# Fitting a nanobody to an acidic face of cytidine deaminase

Charged side chains are comfortable in water, and a binder that covers them must offer something in return. This site on cytidine deaminase mixes many aspartates with a few basic residues and small nonpolar patches, spread over helices and an exposed strand. The structures and binding outcomes here are computational estimates, and none has been measured.

The target sequence is MTDPDLTQAALDARARAHAPYSRFQVGAALRTIDGDIITGANVESASYGLSCCAERVTLFKAMTDGHSNFTAMAIASPGGAPPCGACRQLLAEQAPTATLHLIDSDNPESTTETTTQTLLPNAFTGDQLPSDD

The starting nanobody is EVQLVESGGRLVRTGGSLRLSCAASGDISSFFSMGWFRQAPGKEREVVAEILVRNDNTWHADFVKGRFTISRDNAKNTVYLQMNSLKPEDTAVYYCAALEVRGSYIYAAHWGQGTQVTVSS

This is the structural model for those sequences.
């Protein structure tokens, strides 16, 4: 199912990227269970360990603002790239059941829908059995 | 200041139809989206449907998909919710809201007073 608000929020967030080295602008939008949308974009440093993907920036802001329940994330980038491994691990810890929308910013009507569980099915966060609900 | 006034809520039978209206007094062109939310007694307020101001793209929550349709008439500055195949579970106060961008957040910044929809079995 498409989520036009979340998609547009992620696309708009790309304008706030600080990517002087790669020039690869990524925006992310995270929906909380309460319906709020929090956005962020990637920030690069000349030091590899200090660079931060849009997903991480957005999730960390939401977490430090006191949110803990996330239902969906949209990620907008050229080509619609999926999250990197580090971001997949963070999503598995903090948004394990979230729907992920991967948006190609050059062709935004082309959206791939997936889930955190699909991208990292055996995360070491310890959930070895299906939830009972 | 933008003011939102809902109307059209009433008692209807299961399987019936109803159209809610949300008249805006003021300029809505700068908002991110307009939306319908609902709150049943003892439950959290939940988003029902949204329409992007810039291009009228719409979104509907899964629990109303195929039954409810959000739309907008820009000439009348009014947002609608067409509600079909109503169920007792749709009983709630329905609110119109305008969603605003503030910094890195998008949230419902302006709310109407609500209109009651009651679906009898």
């Amino acid at each position: 199912m498409t989520d036009p608000d979340l998609t547009q929020a992620a696309l708009d967030a790309r304008a706030r990227a600080h990517a002087p080295y790669s020039r690869f602008q990524v925006g992310a939008a995270l929906r909380t269970i309460d319906g709020d949308i929090i956005t962020g974009a990637n920030v690069e440093s000349a030091s590899y360990g200090l660079s931060c993907c849009a997903e991480r920036v957005t999730l960390f802001k939401a977490m430090t603002d006191g949110h803990s329940n996330f239902t969906a994330m949209a990620i907008a980038s050229p080509g619609g790239a999926p999250p990197c491994g580090a971001c997949r691990q963070l999503l598995a810890e903090q948004a394990p059941t979230a729907t992920l929308h991967l948006i190609d910013s050059d062709n935004p009507e082309s959206t791939t829908e997936t889930t955190t569980q699909t991208l990292l099915p055996n995360a070491f966060t310890g959930d070895q059995l299906p939830s009972d609900d | 200041e933008v003011q939102l006034v809902e109307s059209g809520g009433r008692l209807v039978r299961t399987g019936g139809s109803l159209r809610l209206s949300c008249a805006a007094s003021g300029d809505i062109s700068s908002f991110f989206s307009m939306g319908w939310f609902r709150q049943a007694p003892g439950k959290e307020r939940e988003v029902v449907a949204e329409i992007l101001v810039r291009n009228d793209n719409t979104w509907h929550a899964d629990f109303v998909k195929g039954r409810f349709t959000i739309s907008r008439d820009n000439a009348k500055n009014t947002v609608y919710l067409q509600m079909n195949s109503l169920k007792p579970e749709d009983t709630a106060v329905y609110y119109c809201a305008a969603l605003e961008v503030r910094g890195s957040y998008i949230y419902a910044a302006h709310w109407g007073q609500g209109t009651q929809v009651t679906v009898s079995s």

Numbering runs sequentially along each chain rather than by an antibody scheme. The binder's CDR1 and CDR2 loops meet the target's first helix, while CDR3 pairs with the strand at target Ile37 and Thr39. Every swap changes the binder, and each trial starts from the best design so far.

## Leu99Phe/Tyr105Val

In CDR3, Leu99 grazes target Asp5. Binder Tyr105 rests against target Ile38, Lys61 and Asp65, and hydrogen-bonds to Asp65 and His67. Is binding tighter, looser or the same after Leu99Phe/Tyr105Val?

Looser, by prediction, and the variant cannot be placed reliably. Valine lacks tyrosine's reach and hydroxyl, a plausible cause, though either swap could contribute.

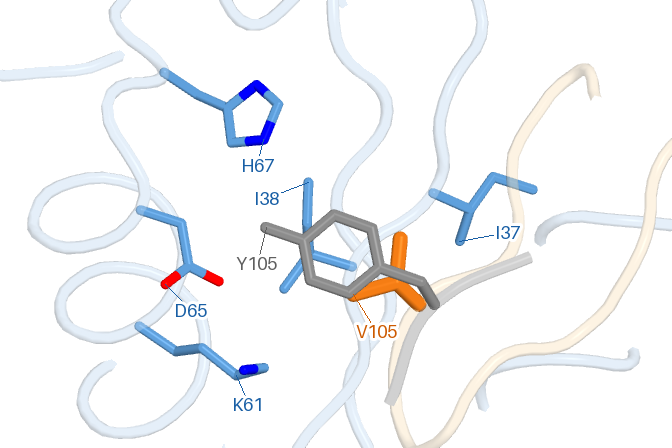
Tyr105Val is shown with the old side chain gray, the new one orange, and target Ile37, Ile38, Lys61, Asp65 and His67 blue. The close-ups each come from a single predicted structure, whose polar contacts are dashed; a bond that most other predictions lack is treated as absent in the text.

## Tyr105Met

Here the binder's tyrosine, with its bonds to target Asp65 and His67, changes alone. How does Tyr105Met affect binding?

Unfavourably: predicted binding suffers, and the pose is uncertain. Methionine is long and nonpolar but cannot reproduce those hydrogen bonds, so greasy bulk seems insufficient.

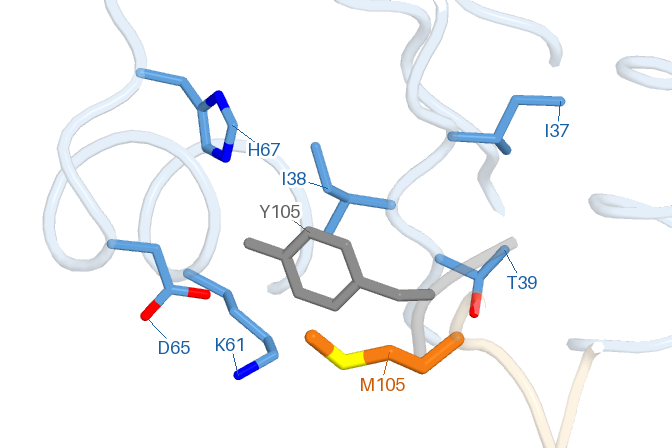
Tyr105Met is overlaid on the earlier pose, near target Ile38, Lys61, Asp65 and His67.

## Ser33Glu/Gly103Leu

Ser33 in CDR1 hydrogen-bonds to target Asp5, and Gly103 in CDR3 just brushes target Arg16. What is expected of Ser33Glu/Gly103Leu?

Binding is likely much impaired, and no dependable pose emerges. Glutamate may repel the aspartate, or leucine may restrict a loop that needs glycine's freedom. The starting design stays.

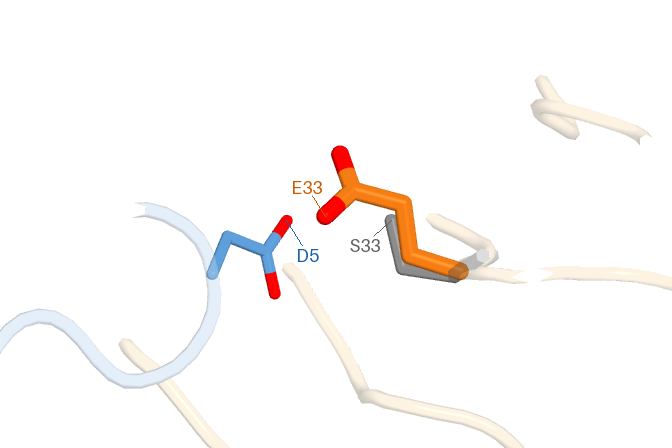
Ser33Glu is superimposed on the earlier pose beside target Asp5.

## Tyr107Arg

Tyr107 in CDR3 makes only glancing contact with target Asp36. Would Tyr107Arg hurt the binder's grip?

No, it is predicted to improve it, and the swap is carried forward. Arginine lies against target Asp36 and forms a salt bridge, which probably explains the gain. Other contacts shift too: binder Arg54 gains a hydrogen bond to target Gln8, while binder Trp59 leaves target Pro4 and bonds to Asp3.

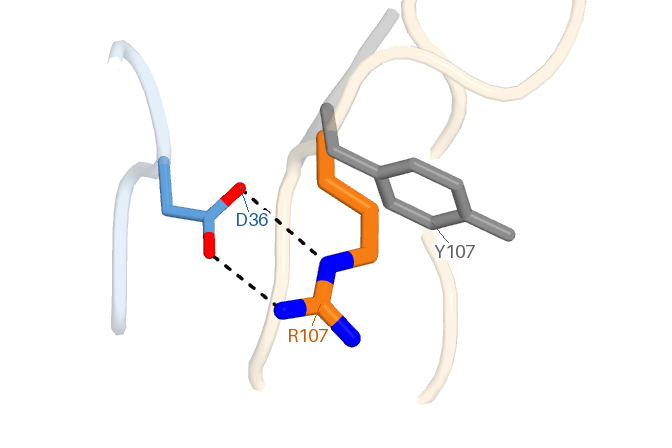
Tyr107Arg appears with target Asp36.

## Tyr105Arg/Arg107Tyr

Binder Tyr105 now touches target Asp36, Ile38 and Asp65, keeping its hydrogen bonds, while binder Arg107 pairs with Asp36. Should you worry about Tyr105Arg/Arg107Tyr?

Yes, binding is predicted to worsen greatly, with no trustworthy pose. The exchange preserves overall composition and charge, so the placement of each side chain appears to matter.

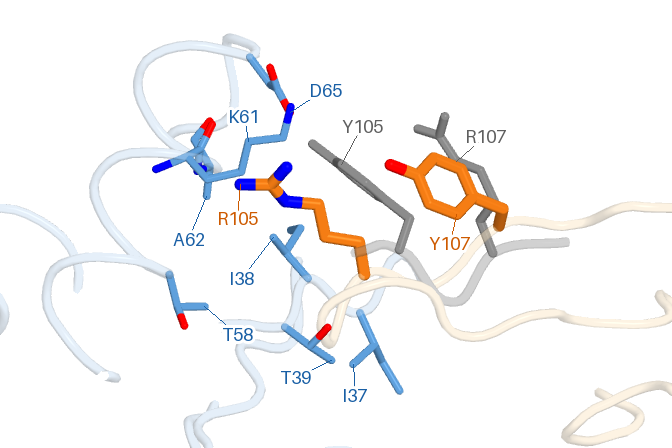
Tyr105Arg/Arg107Tyr is laid onto the earlier pose, with target residues including Ile38, Lys61 and Asp65.

## Ile106Tyr

Ile106 in CDR3 nestles against target Ala9 and Ile37, and its backbone hydrogen-bonds to that of Ile37. Does Ile106Tyr tighten binding, loosen it or leave it alone?

It loosens computed binding sharply, leaving the new contacts unresolved. The space between helix and strand is probably too cramped for an aromatic ring.

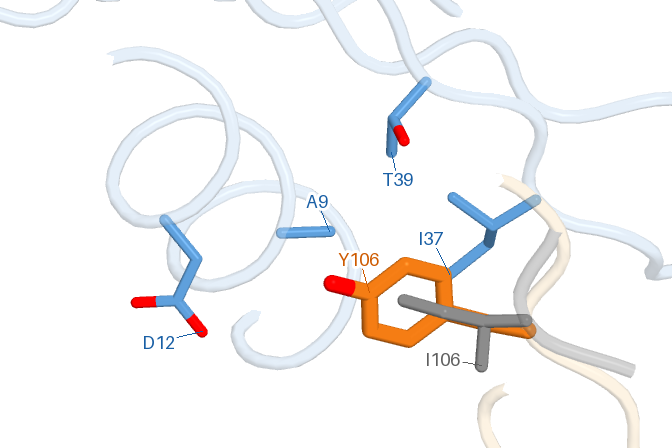
Ile106Tyr is drawn among target Ala9, Asp12, Ile37 and Thr39.

## Tyr105Arg

This trial replaces the tyrosine bonded to target Asp65 and His67 while retaining binder Arg107. What is the effect of Tyr105Arg?

Strongly unfavourable in the prediction, with no credible placement. This swap is therefore damaging by itself. Even beside an aspartate, positive charge apparently cannot replace the ring and hydroxyl, and target Lys61 may repel it.

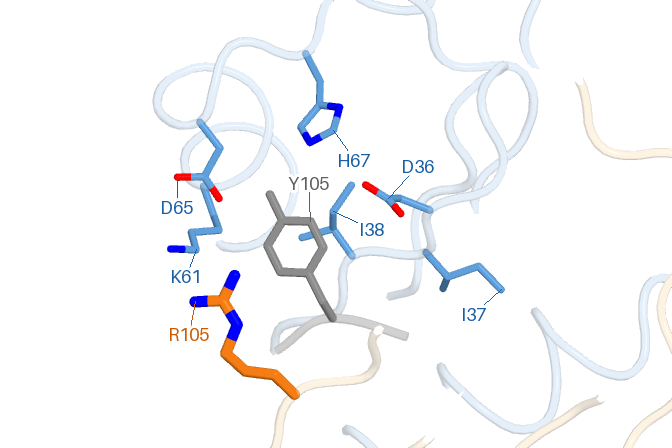
Tyr105Arg is overlaid on the earlier pose near target Asp36, Ile38, Lys61, Asp65 and His67.

## Ile106Val

Binder Ile106 contacts target Ala9 and Ile37, and valine is one carbon smaller. How should Ile106Val compare with the best design so far?

Predicted binding is comparable. Valine keeps the backbone bond and packing with target Ile37 but loses Ala9, and binder Arg54 loses its bond to target Gln8. A compact branched side chain seems sufficient where tyrosine fits poorly. With no clear gain, isoleucine stays.

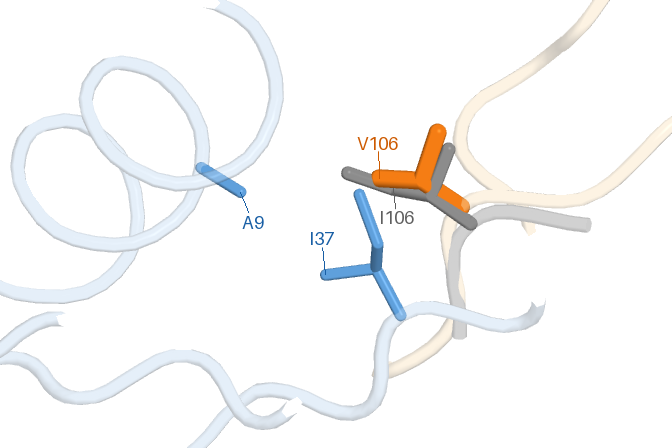
Ile106Val is shown with target Ala9 and Ile37.

## Trp59Leu

Trp59 in CDR2 lies against target Asp3 and Arg31 and hydrogen-bonds to Asp3. Would Trp59Leu weaken the binder's hold?

Yes, modelled binding weakens greatly, and the pose becomes unreliable. Leucine offers neither the broad indole face nor its hydrogen-bond donor, and either loss could matter.

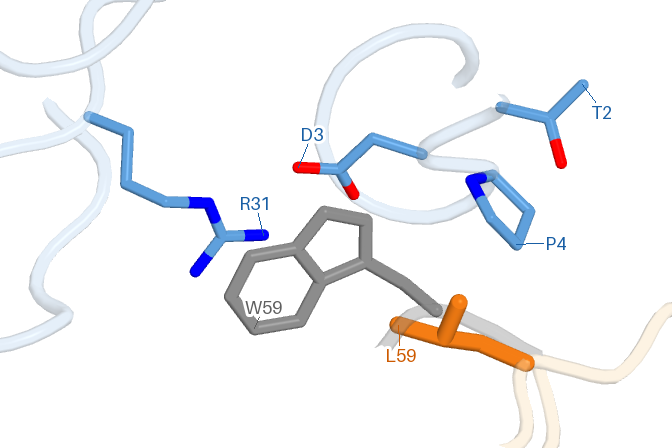
Trp59Leu appears beside target Thr2, Asp3, Pro4 and Arg31.

## Asn55Lys/Leu99Lys

Asn55 in CDR2 has no lasting target contact, and binder Leu99 now only skims target Gly35. Is Asn55Lys/Leu99Lys cause for concern?

No, it is expected to enhance binding, and both lysines join Arg107 in the best design so far. Binder Lys55 touches and hydrogen-bonds to target Gln8. Binder Lys99 forms a salt bridge with target Asp5, though it also approaches the target's positive Arg31, which loses its bridge to binder Glu50. The new contacts presumably outweigh these costs, but neither swap can take the credit alone.

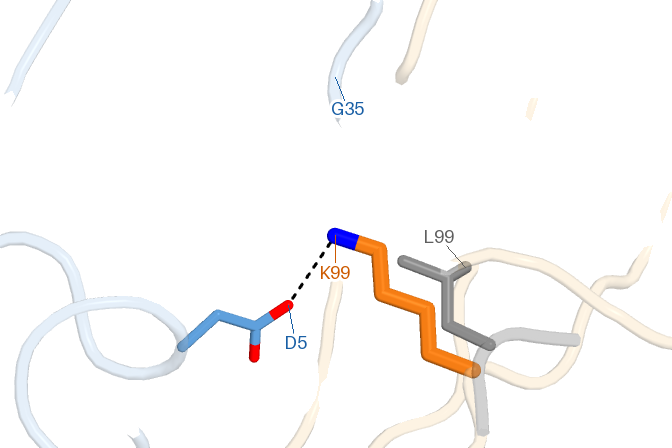
Leu99Lys is drawn with target Asp5 and Gly35.

## Phe32Tyr/Ser104Asp

Phe32 in CDR1 covers target Asp5, Gln8 and Ala9. Ser104 in CDR3 hydrogen-bonds through its backbone to target Thr39. What is the verdict on Phe32Tyr/Ser104Asp: tighter, looser or the same?

Far looser, as computed. Yet the old contacts persist, binder Tyr32 adds hydrogen bonds to the backbone of target Asp5 and Ala9, and binder Asp104 forms a salt bridge with target Lys61. The contacts do not explain the result, although stripping water from the new polar groups may be costly.

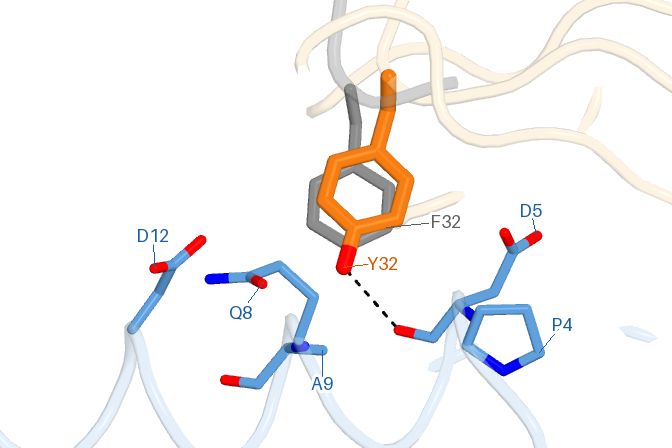
Phe32Tyr is shown against target Pro4, Asp5, Gln8, Ala9 and Asp12.

## Phe32Lys/Ile106Met

Binder Phe32 sits on the target's first helix, and binder Ile106 spans target Ala9 and Ile37. How does binding respond to Phe32Lys/Ile106Met?

Unfavourably: it is predicted to suffer. Lysine forms a salt bridge with target Asp12 but gives up the ring's packing. Methionine keeps its hold on target Ile37 and touches Asp5 instead of Ala9. Lost nonpolar contact may outweigh the new charge pair, though the two effects cannot be separated.

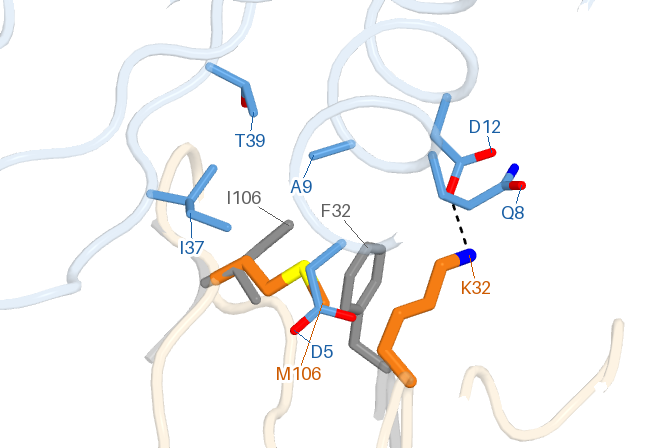
Phe32Lys/Ile106Met appears with target Asp5, Gln8, Ala9, Asp12, Ile37 and Thr39.

## Leu52Asn/Lys99Leu

Leu52 in CDR2 presses against target Pro4, Asp5 and Gln8, while binder Lys99 pairs with Asp5. What outcome is likely for Leu52Asn/Lys99Leu?

Predicted binding is greatly impaired. Asparagine trades the packing for a hydrogen bond to target Asp5, and leucine at 99 scarcely reaches target Gly35. Binder Phe32 also loses target Gln8 and Ala9, although binder Glu50 regains its bridge to target Arg31. Thinner helix coverage and the missing lysine salt bridge may both contribute.

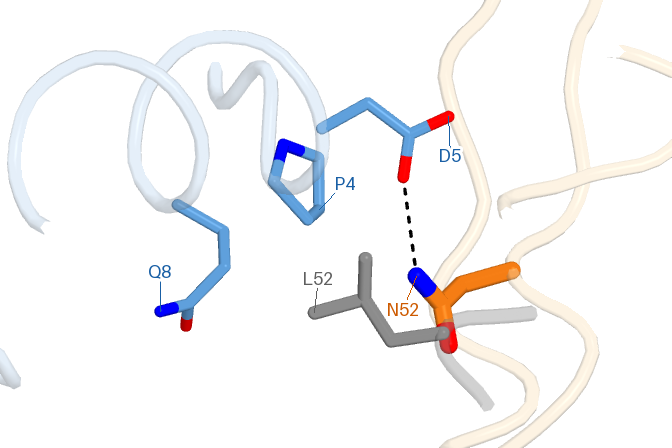
Leu52Asn is drawn beside target Pro4, Asp5 and Gln8.

## Leu52Pro

The same binder leucine, lying across target Pro4, Asp5 and Gln8, now changes alone. Would Leu52Pro hurt the grip?

Yes, it is expected to weaken binding. Proline reaches only target Pro4 and may also strain the loop. Both replacements at this position fit the idea that leucine's nonpolar reach is useful.

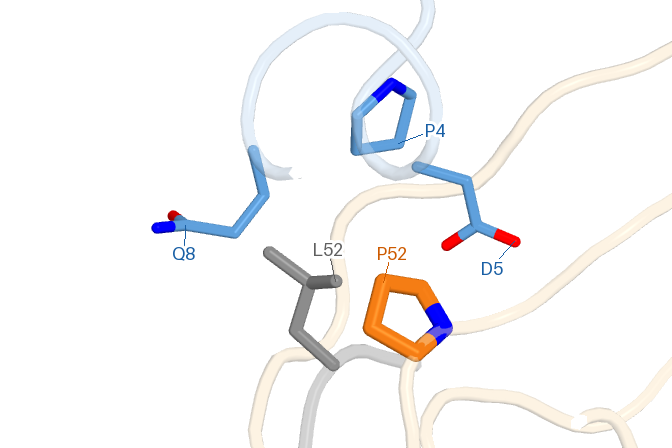
Leu52Pro is shown with target Pro4, Asp5 and Gln8.

## Ala108Tyr

Ala108 in CDR3 makes no consistent contact with the target. Should you fear for binding with Ala108Tyr?

No, predicted binding improves, and the swap is kept. Tyrosine finds no steady target partner either, and binder Tyr105 loses its contact with target Asp36, so the contacts leave the gain unexplained. An effect on loop shape is one possibility.

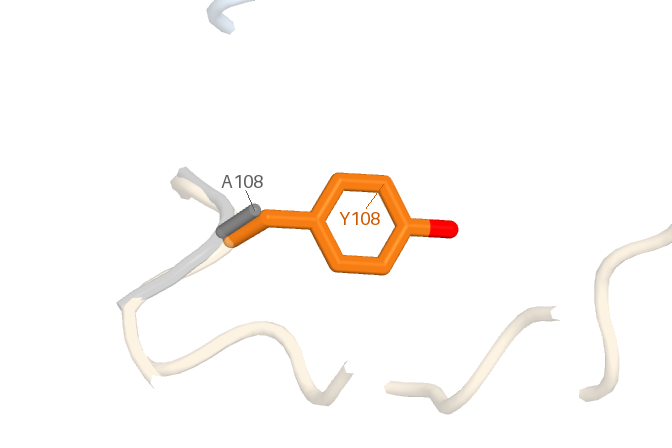
Ala108Tyr is shown with no target residue near enough to draw.

## Phe32Asn

Binder Phe32 still covers target Asp5, Gln8 and Ala9. Is binding tighter, looser or unchanged with Phe32Asn?

Much looser, by prediction, and the binder has no well-defined placement. A small polar amide probably cannot replace the ring's broad contact with the helix, so phenylalanine stays.

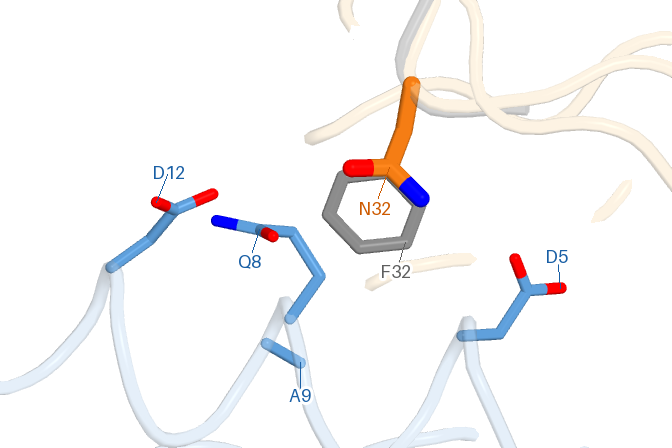
Phe32Asn appears near target Asp5, Gln8, Ala9 and Asp12.

## What this target wants from a binder

The best design overall carries Asn55Lys/Leu99Lys/Tyr107Arg/Ala108Tyr. It is predicted to bind far better than the start, and its interface is modelled with confidence.

Its sequence is EVQLVESGGRLVRTGGSLRLSCAASGDISSFFSMGWFRQAPGKEREVVAEILVRKDNTWHADFVKGRFTISRDNAKNTVYLQMNSLKPEDTAVYYCAAKEVRGSYIRYAHWGQGTQVTVSS

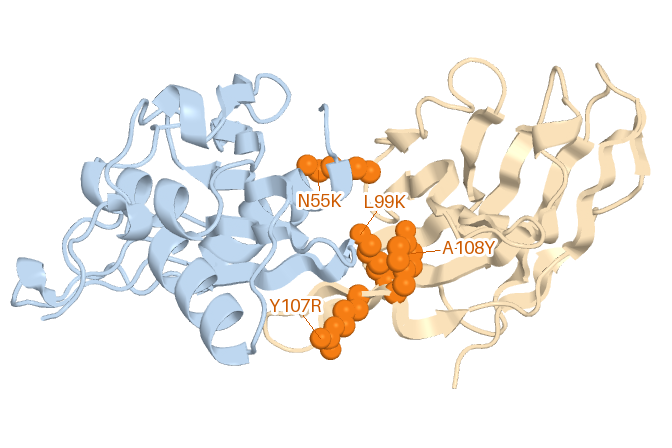
The final complex shows the target in pale blue and the binder in pale orange, with side chains that differ from the start as orange spheres.

The predictions favor nonpolar cover for the target's first helix, supplied by binder Phe32, Leu52 and Trp59. Along the strand, they favor backbone pairing through binder positions 104 and 106, with isoleucine or valine at 106. Binder position 105 does best with tyrosine, which combines packing against target Ile38 with hydrogen bonds to Asp65 and His67.

Around this core, they favor well-placed positive side chains: binder Arg107 beside target Asp36, and binder Lys55 and Lys99, introduced together, beside target Gln8 and Asp5. Binder Tyr108 is favored for reasons that remain unclear.

The predictions discourage replacing the binder's rings at 32, 59 and 105, shortening Leu52, or crowding position 106. Added acidic residues also fare badly, though they appear only in paired swaps. An extra salt bridge or hydrogen bond is no guarantee of improvement here, and the predicted gains all come at positions that previously made little or no contact with the target.